User: The target is a DUF3263 domain-containing protein from Microbacterium: MITPDDDFGLPDDRARQLLAFAAAHPNLARAEEGIRRELGLTPARYHQLLRRLIDTQQALDIDPMLTHRLRRTRDEAQAELARRLGTAH

The starting nanobody is: QVQLVESGGGLVQAGGSLRLSCAASGFIFRLISHHWYRQAPGKEREWVAAITSRRGSPHYADSVKGRFTISRDNAKNTVYLQMNSLKPEDTAVYYCNVLIRPRGRPAEDYWGQGTQVTVSA

Folding the sequences together gives this model.
């Protein structure tokens, strides 16, 4: 039997804030100033936190549709990169 | 071993109803959010509905709101998808899904084998 263990988490209000920002900005690459201004984070730090957050039950409980969409987008981007690197050696 | 087994699919006329079941084992059922996805021929798999772990709150894709109801029975370790007012556009293989992060390991998705739903005009 597998017992779930989310060893990453944020205070619920902070997790909601990070997810809400992603929901409001479908093109996060064009939202870097908003990340700094509204969230108080560098874009690199925000993406690091968001990537870990979307693999948690916490995120799935907050907004399951958004969380699955973000995970699909990440997985598709990783698959595309793997194809390009395999082609390039 | 995590197992998810869907059942309840079939052929139904437009406007009809079906109830899908997802029997789950191999993990603590009530601690995990449960999801339904579907995949129509030639299309990407799309998210349909979820029932959250902590509050048991249902969530739905816009295309099914008001017609589909997700529920769970913790005593039977089973998630249900009641599908009413079915349309030909609902034709797809339906999958149940969970995401589990075991202690000290990366989170992993688990999928059932799927159950076919066919809605004739």
């Amino acid at each position: 039997m597998i017992t779930p263990d989310d060893d990453f988490g944020l205070p619920d209000d902070r997790a909601r804030q990070l997810l809400a920002f992603a929901a409001a900005h479908p093109n996060l690459a064009r939202a870097e100033e908003g990340i700094r201004r509204e969230l108080g984070l560098t874009p690199a730090r925000y993406h690091q936190l968001l990537r870990r957050l979307i693999d948690t039950q916490q995120a799935l409980d907050i907004d399951p549709m958004l969380t699955h969409r973000l995970r699909r987008t990440r997985d598709e981007a990783q698959a595309e990169l793997a194809r390009r690197l395999g082609t390039a050696h | 071993q995590v197992q998810l087994v869907e059942s309840g699919g079939g052929l139904v006329q437009a406007g009809g109803s079906l109830r899908l079941s997802c029997a789950a084992s191999g993990f603590i059922f009530r601690l995990i959010s449960h999801h339904w996805y579907r995949q129509a021929p030639g299309k990407e798999r799309e998210w349909v509905a979820a029932i959250t772990s902590r509050r048991g709150s249902p969530h739905y894709a816009d295309s099914v709101k008001g017609r589909f109801t997700i529920s769970r029975d913790n005593a039977k370790n089973t998630v249900y998808l009641q599908m009413n007012s079915l349309k030909p556009e609902d034709t797809a293989v339906y999958y149940c899904n969970v995401l589990i992060r075991p202690r000290g390991r990366p989170a992993e998705d688990y999928w059932g084998q799927g159950t076919q739903v066919t809605v004739s005009a």

How does it sit on the target?

Expert: All structures and outcomes here are predicted, not measured. Numbering runs sequentially along each chain, without an antibody scheme.

The binder's CDR1 and CDR3 loops meet the target's N-terminal tail, from Ile2 to Asp7. CDR2 and the framework cover a helical surface bearing target Asp61, Pro64 and His68. Binder Leu99 rests against target Asp55, Leu60 and Arg71, and binder Asp109 forms a salt bridge with that arginine.

User: What is the expected binding outcome of valine in place of binder His35?

Expert: Probably improved binding. This CDR1 side chain shifts from target Pro64 to His68, while binder Thr52 picks up Pro64 and binder Ser33 reaches target Leu60. A smaller, nonpolar residue may let its neighbours settle closer. This becomes the running best.

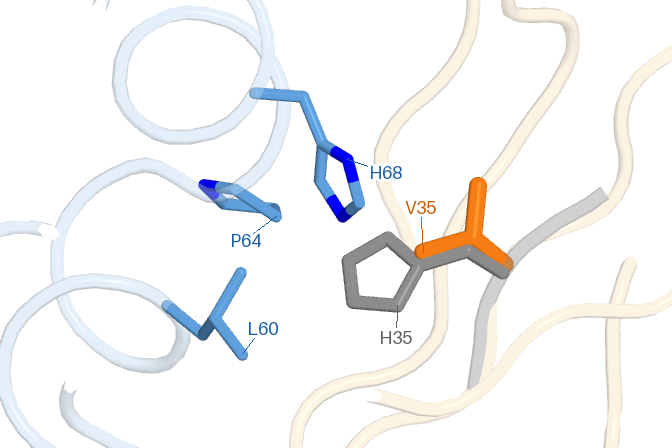
Valine (orange) in place of His35 (gray), with target Leu60, Pro64 and His68 in blue. In every panel, a dashed line is a polar contact in that particular model; some don't hold up in repeat predictions, and the text doesn't count them.

User: Would asparagine in place of binder Gly26 make a stronger or weaker candidate?

Expert: Weaker, by prediction, so glycine stays. This CDR1 position keeps its backbone hydrogen bond to target Ile2, leaving the decline unexplained by contacts.

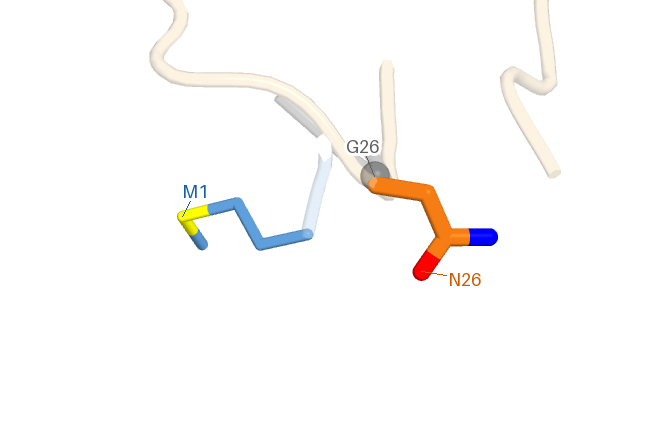
Asparagine in place of Gly26, with target Met1.

User: Does arginine in place of binder Asp109 reduce the hold?

Expert: Yes, the predicted hold is greatly reduced, and no reliable pose emerges. The CDR3 aspartate pairs with target Arg71, so arginine presumably turns attraction into repulsion. Aspartate stays.

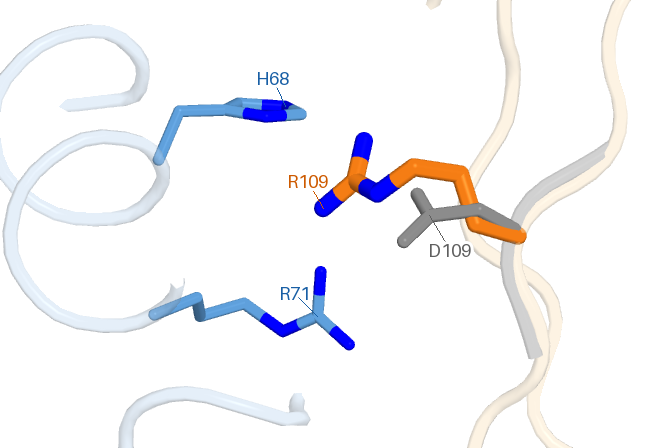
Arginine in place of Asp109, overlaid on the earlier pose with target His68 and Arg71.

User: What is expected from threonine in place of binder Ser33?

Expert: Probably improved binding. This CDR1 residue keeps its backbone hydrogen bond to target Gln57 and its packing against Leu60, while its other hydrogen bond moves from Gln57 to Asp61. The added methyl may improve the fit or steady the backbone. The mutation joins the running best.

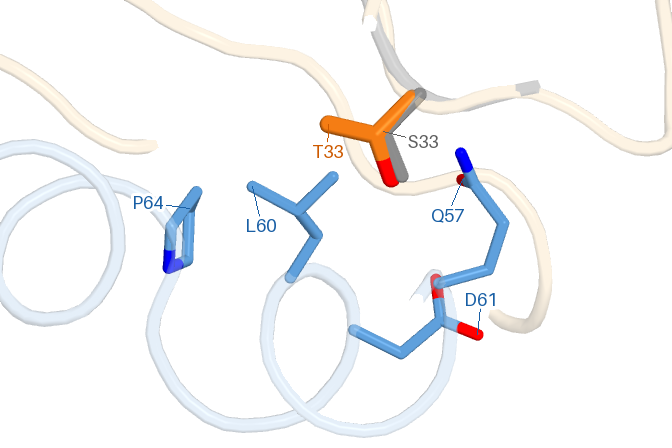
Threonine in place of Ser33, with target Gln57, Leu60, Asp61 and Pro64.

User: Is the variant with proline in place of binder Leu31 stronger or weaker?

Expert: It is predicted to be much weaker. The leucine lies against target Pro4, whereas the variant cannot be placed with confidence. Proline's rigid ring may distort CDR1 as well as cost that contact. Leucine remains.

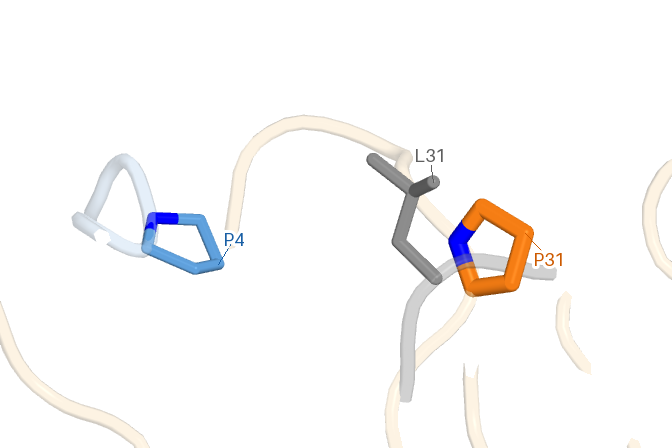
Proline in place of Leu31, with target Pro4.

User: Does valine in place of binder Ser53 loosen the hold?

Expert: No, the modelled hold is about the same. This CDR2 position loses its hydroxyl's hydrogen bond to target Asp61 but keeps the backbone one, and binder Thr33 gains a bond to target Gln57. The hydroxyl seems dispensable, though the running best retains serine.

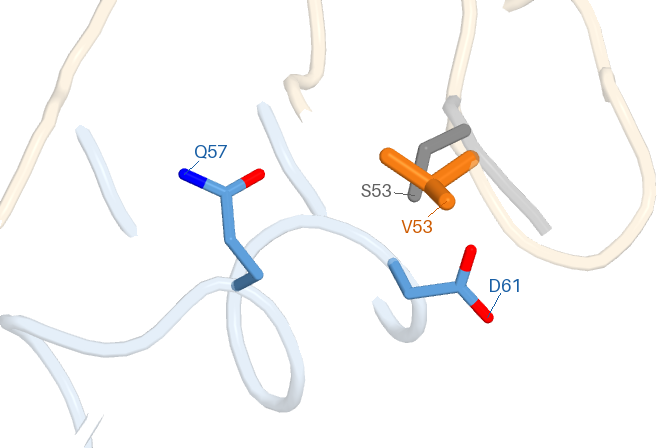
Valine in place of Ser53, with target Gln57 and Asp61.

User: What is the expected outcome of serine in place of binder Gly26?

Expert: Probably much diminished binding. Glycine's backbone bonds to target Ile2, but serine yields no dependable pose. Since asparagine also falls short, the loop may need a backbone shape that glycine adopts most easily. Glycine is kept.

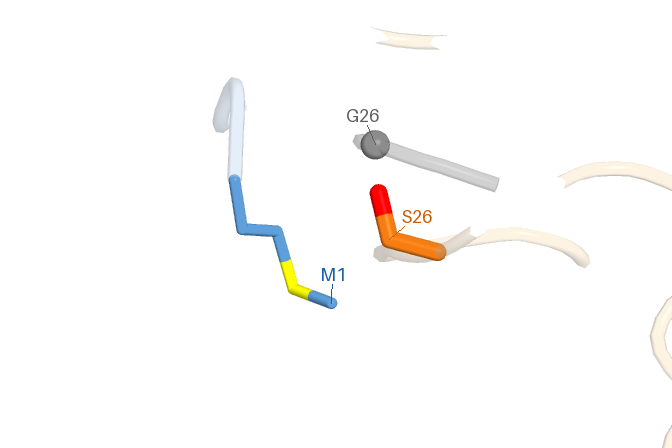
Serine in place of Gly26, overlaid on the earlier pose with target Met1.

User: Would threonine in place of binder Ile28 be stronger or weaker?

Expert: Stronger, the prediction suggests. This CDR1 isoleucine leans on target Met1 and Thr3. Threonine instead hydrogen bonds to Thr3 and pairs backbone to backbone with target Ile2. These bonds apparently outweigh the packing that binder Val2 and Ile100 lose along the tail. The mutation is carried forward.

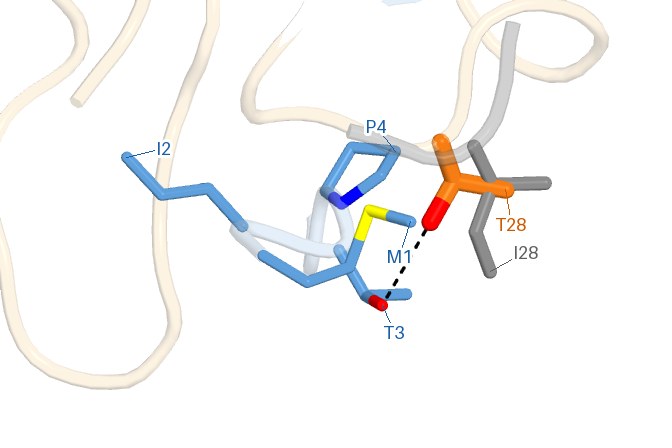
Threonine in place of Ile28, with target Met1, Ile2, Thr3 and Pro4.

User: Does threonine in place of binder Asn97 reduce the hold?

Expert: No, the computed hold becomes firmer. Both residues, at the base of CDR3, only graze target His68, but binder Ile100 regains its contact with target Pro4. The benefit may be indirect, through loop shape. This is the new running best.

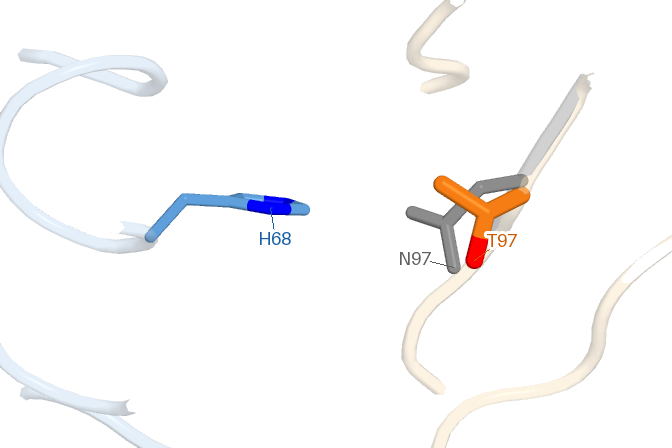
Threonine in place of Asn97, with target His68.

User: What is expected from phenylalanine in place of binder Val35?

Expert: Probably sharply diminished binding. The ring contacts target Leu60 and Pro64 instead of His68, and the binder's framework Trp47 loses both Pro64 and His68. Valine beats histidine too, suggesting that rings crowd this spot. Valine stays.

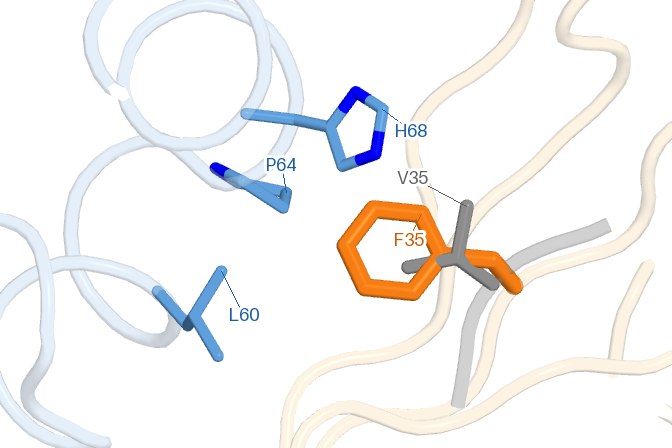
Phenylalanine in place of Val35, with target Leu60, Pro64 and His68.

User: Would serine in place of binder Thr33 now be stronger or weaker?

Expert: Far weaker, as modelled. Serine adds hydrogen bonds to target Gln57 and Asp61, yet binder Ile100 loses its packing against target Pro4, and binder Arg101 against Asp5 and Asp6. Threonine's methyl may help seat the wider interface, which seems to matter more than extra bonds. Threonine is retained.

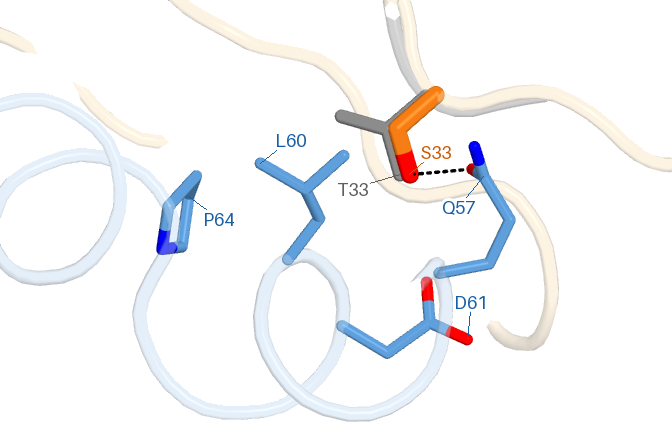
Serine in place of Thr33, with target Gln57, Leu60, Asp61 and Pro64.

User: Does glutamate in place of binder Asp109 weaken the hold?

Expert: No, the predicted hold is essentially unaffected. The longer acid keeps the salt bridge to target Arg71 and adds one to Arg72, perhaps offset by binder Glu44 approaching target Glu76. Negative charge appears to matter more than length. The running best keeps aspartate.

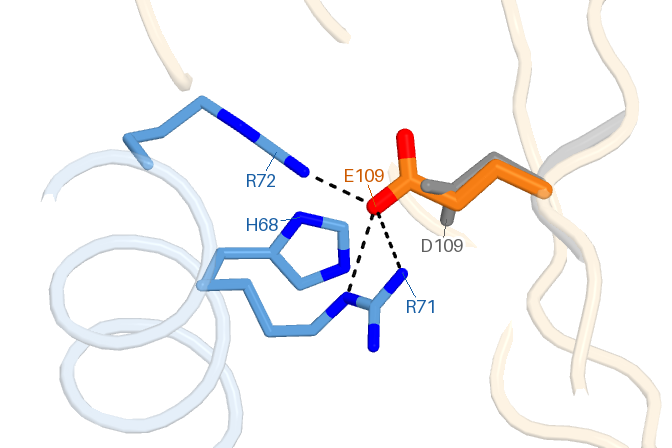
Glutamate in place of Asp109, with target His68, Arg71 and Arg72.

User: What is the expected outcome of leucine in place of binder Phe27?

Expert: Probably greatly diminished binding. The phenylalanine rests on target Ile2, and with leucine no trustworthy pose appears. Being hydrophobic seems insufficient, and the ring may also brace CDR1. Phenylalanine remains.

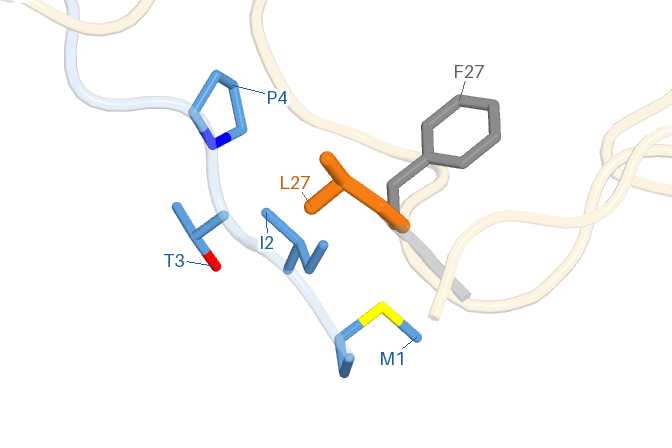
Leucine in place of Phe27, overlaid on the earlier pose with target Met1, Ile2, Thr3 and Pro4.

User: Would valine in place of binder Tyr110 make a stronger or weaker variant?

Expert: A much weaker one, by prediction. This CDR3 tyrosine only brushes target Ile2, and valine makes no lasting contact. Although binder Ile100 now reaches Ile2, binder Gly26 and Thr28 lose their hydrogen bonds to it. Tyrosine may hold the tail in position against CDR1, and it stays.

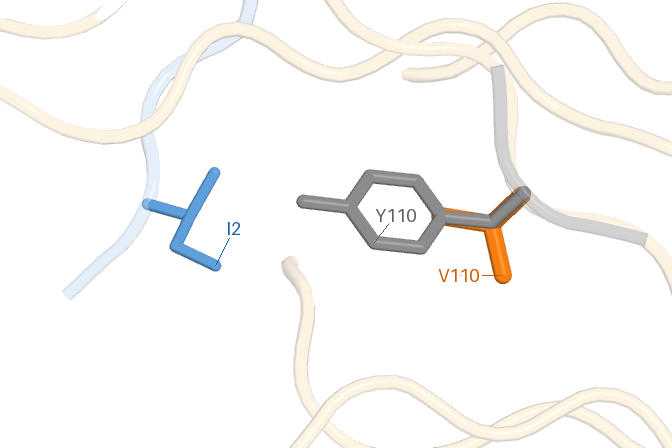
Valine in place of Tyr110, with target Ile2.

User: Does aspartate in place of binder Leu99 reduce the hold?

Expert: Yes, the computed hold drops steeply. This CDR3 position gains a salt bridge to target Arg71 but gives up its packing against Asp55, Leu60 and Arg71. Binder Ile32 and Thr33 also lose contacts with target Gln57. A charge seems a poor substitute for nonpolar bulk here, so leucine is kept.

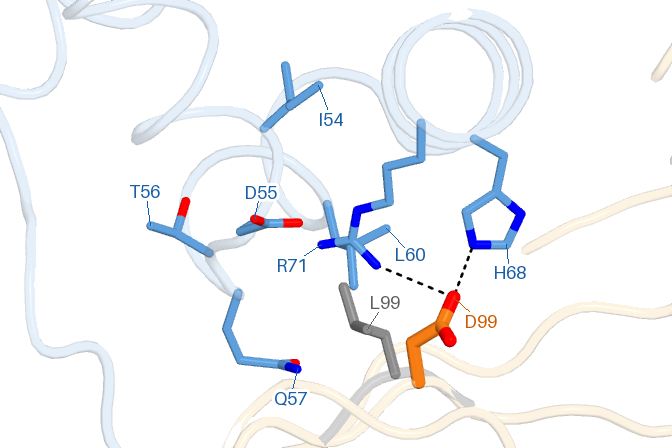
Aspartate in place of Leu99, with target residues including Asp55, Gln57, Leu60 and Arg71.

User: What is expected from aspartate in place of binder Tyr110?

Expert: Probably much diminished binding. The light touch on target Ile2 gives way to a complex with no settled pose. As with valine, losing the ring may remove support for the tail. Tyrosine remains.

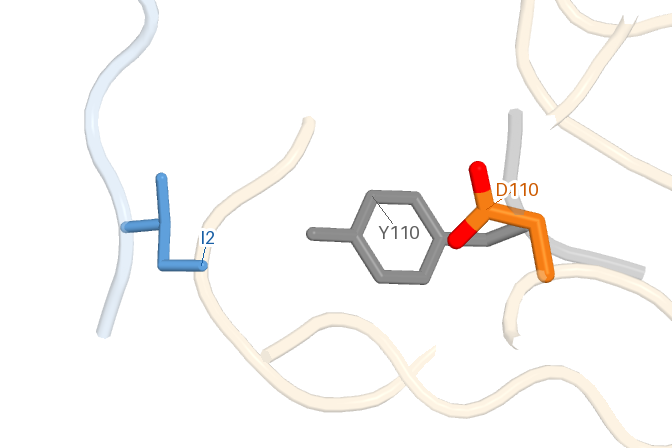
Aspartate in place of Tyr110, overlaid on the earlier pose with target Ile2.

User: Which design is best overall?

Expert: The one carrying Thr28, Thr33, Val35 and Thr97, predicted to bind far better than the start: QVQLVESGGGLVQAGGSLRLSCAASGFTFRLITHVWYRQAPGKEREWVAAITSRRGSPHYADSVKGRFTISRDNAKNTVYLQMNSLKPEDTAVYYCTVLIRPRGRPAEDYWGQGTQVTVSA

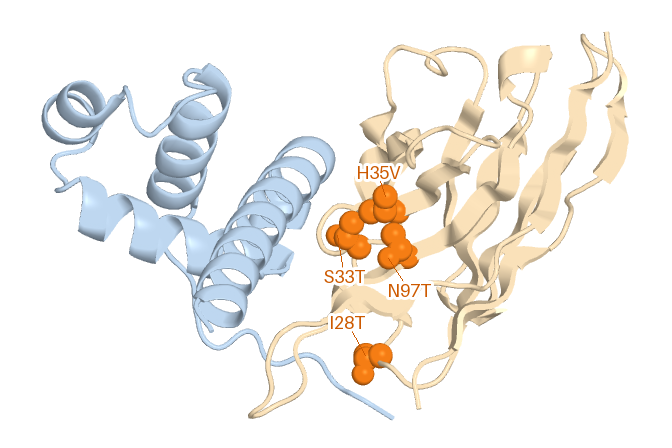
The final complex, target pale blue and binder pale orange, with the mutated side chains as orange spheres.

User: What does this target want from a binder?

Expert: Along the target's tail, the predictions favor backbone pairing with Ile2 through binder Gly26 and Thr28, with aromatic rings at binder positions 27 and 110 and leucine at 31 against target Pro4. Binder Arg101 and Arg103 pair with the tail's aspartates, though no variant tests them.

On the helices, they favor threonine at binder positions 33 and 97, compact valine at 35 beside target His68, nonpolar leucine at 99 against target Leu60, and either acid at 109 facing target Arg71. Binder position 53 accepts serine or valine.

In the binder, they disfavor replacing Gly26, removing the rings at 27 or 110, and placing proline at 31, a ring at 35, an acid at 99 or a positive charge at 109.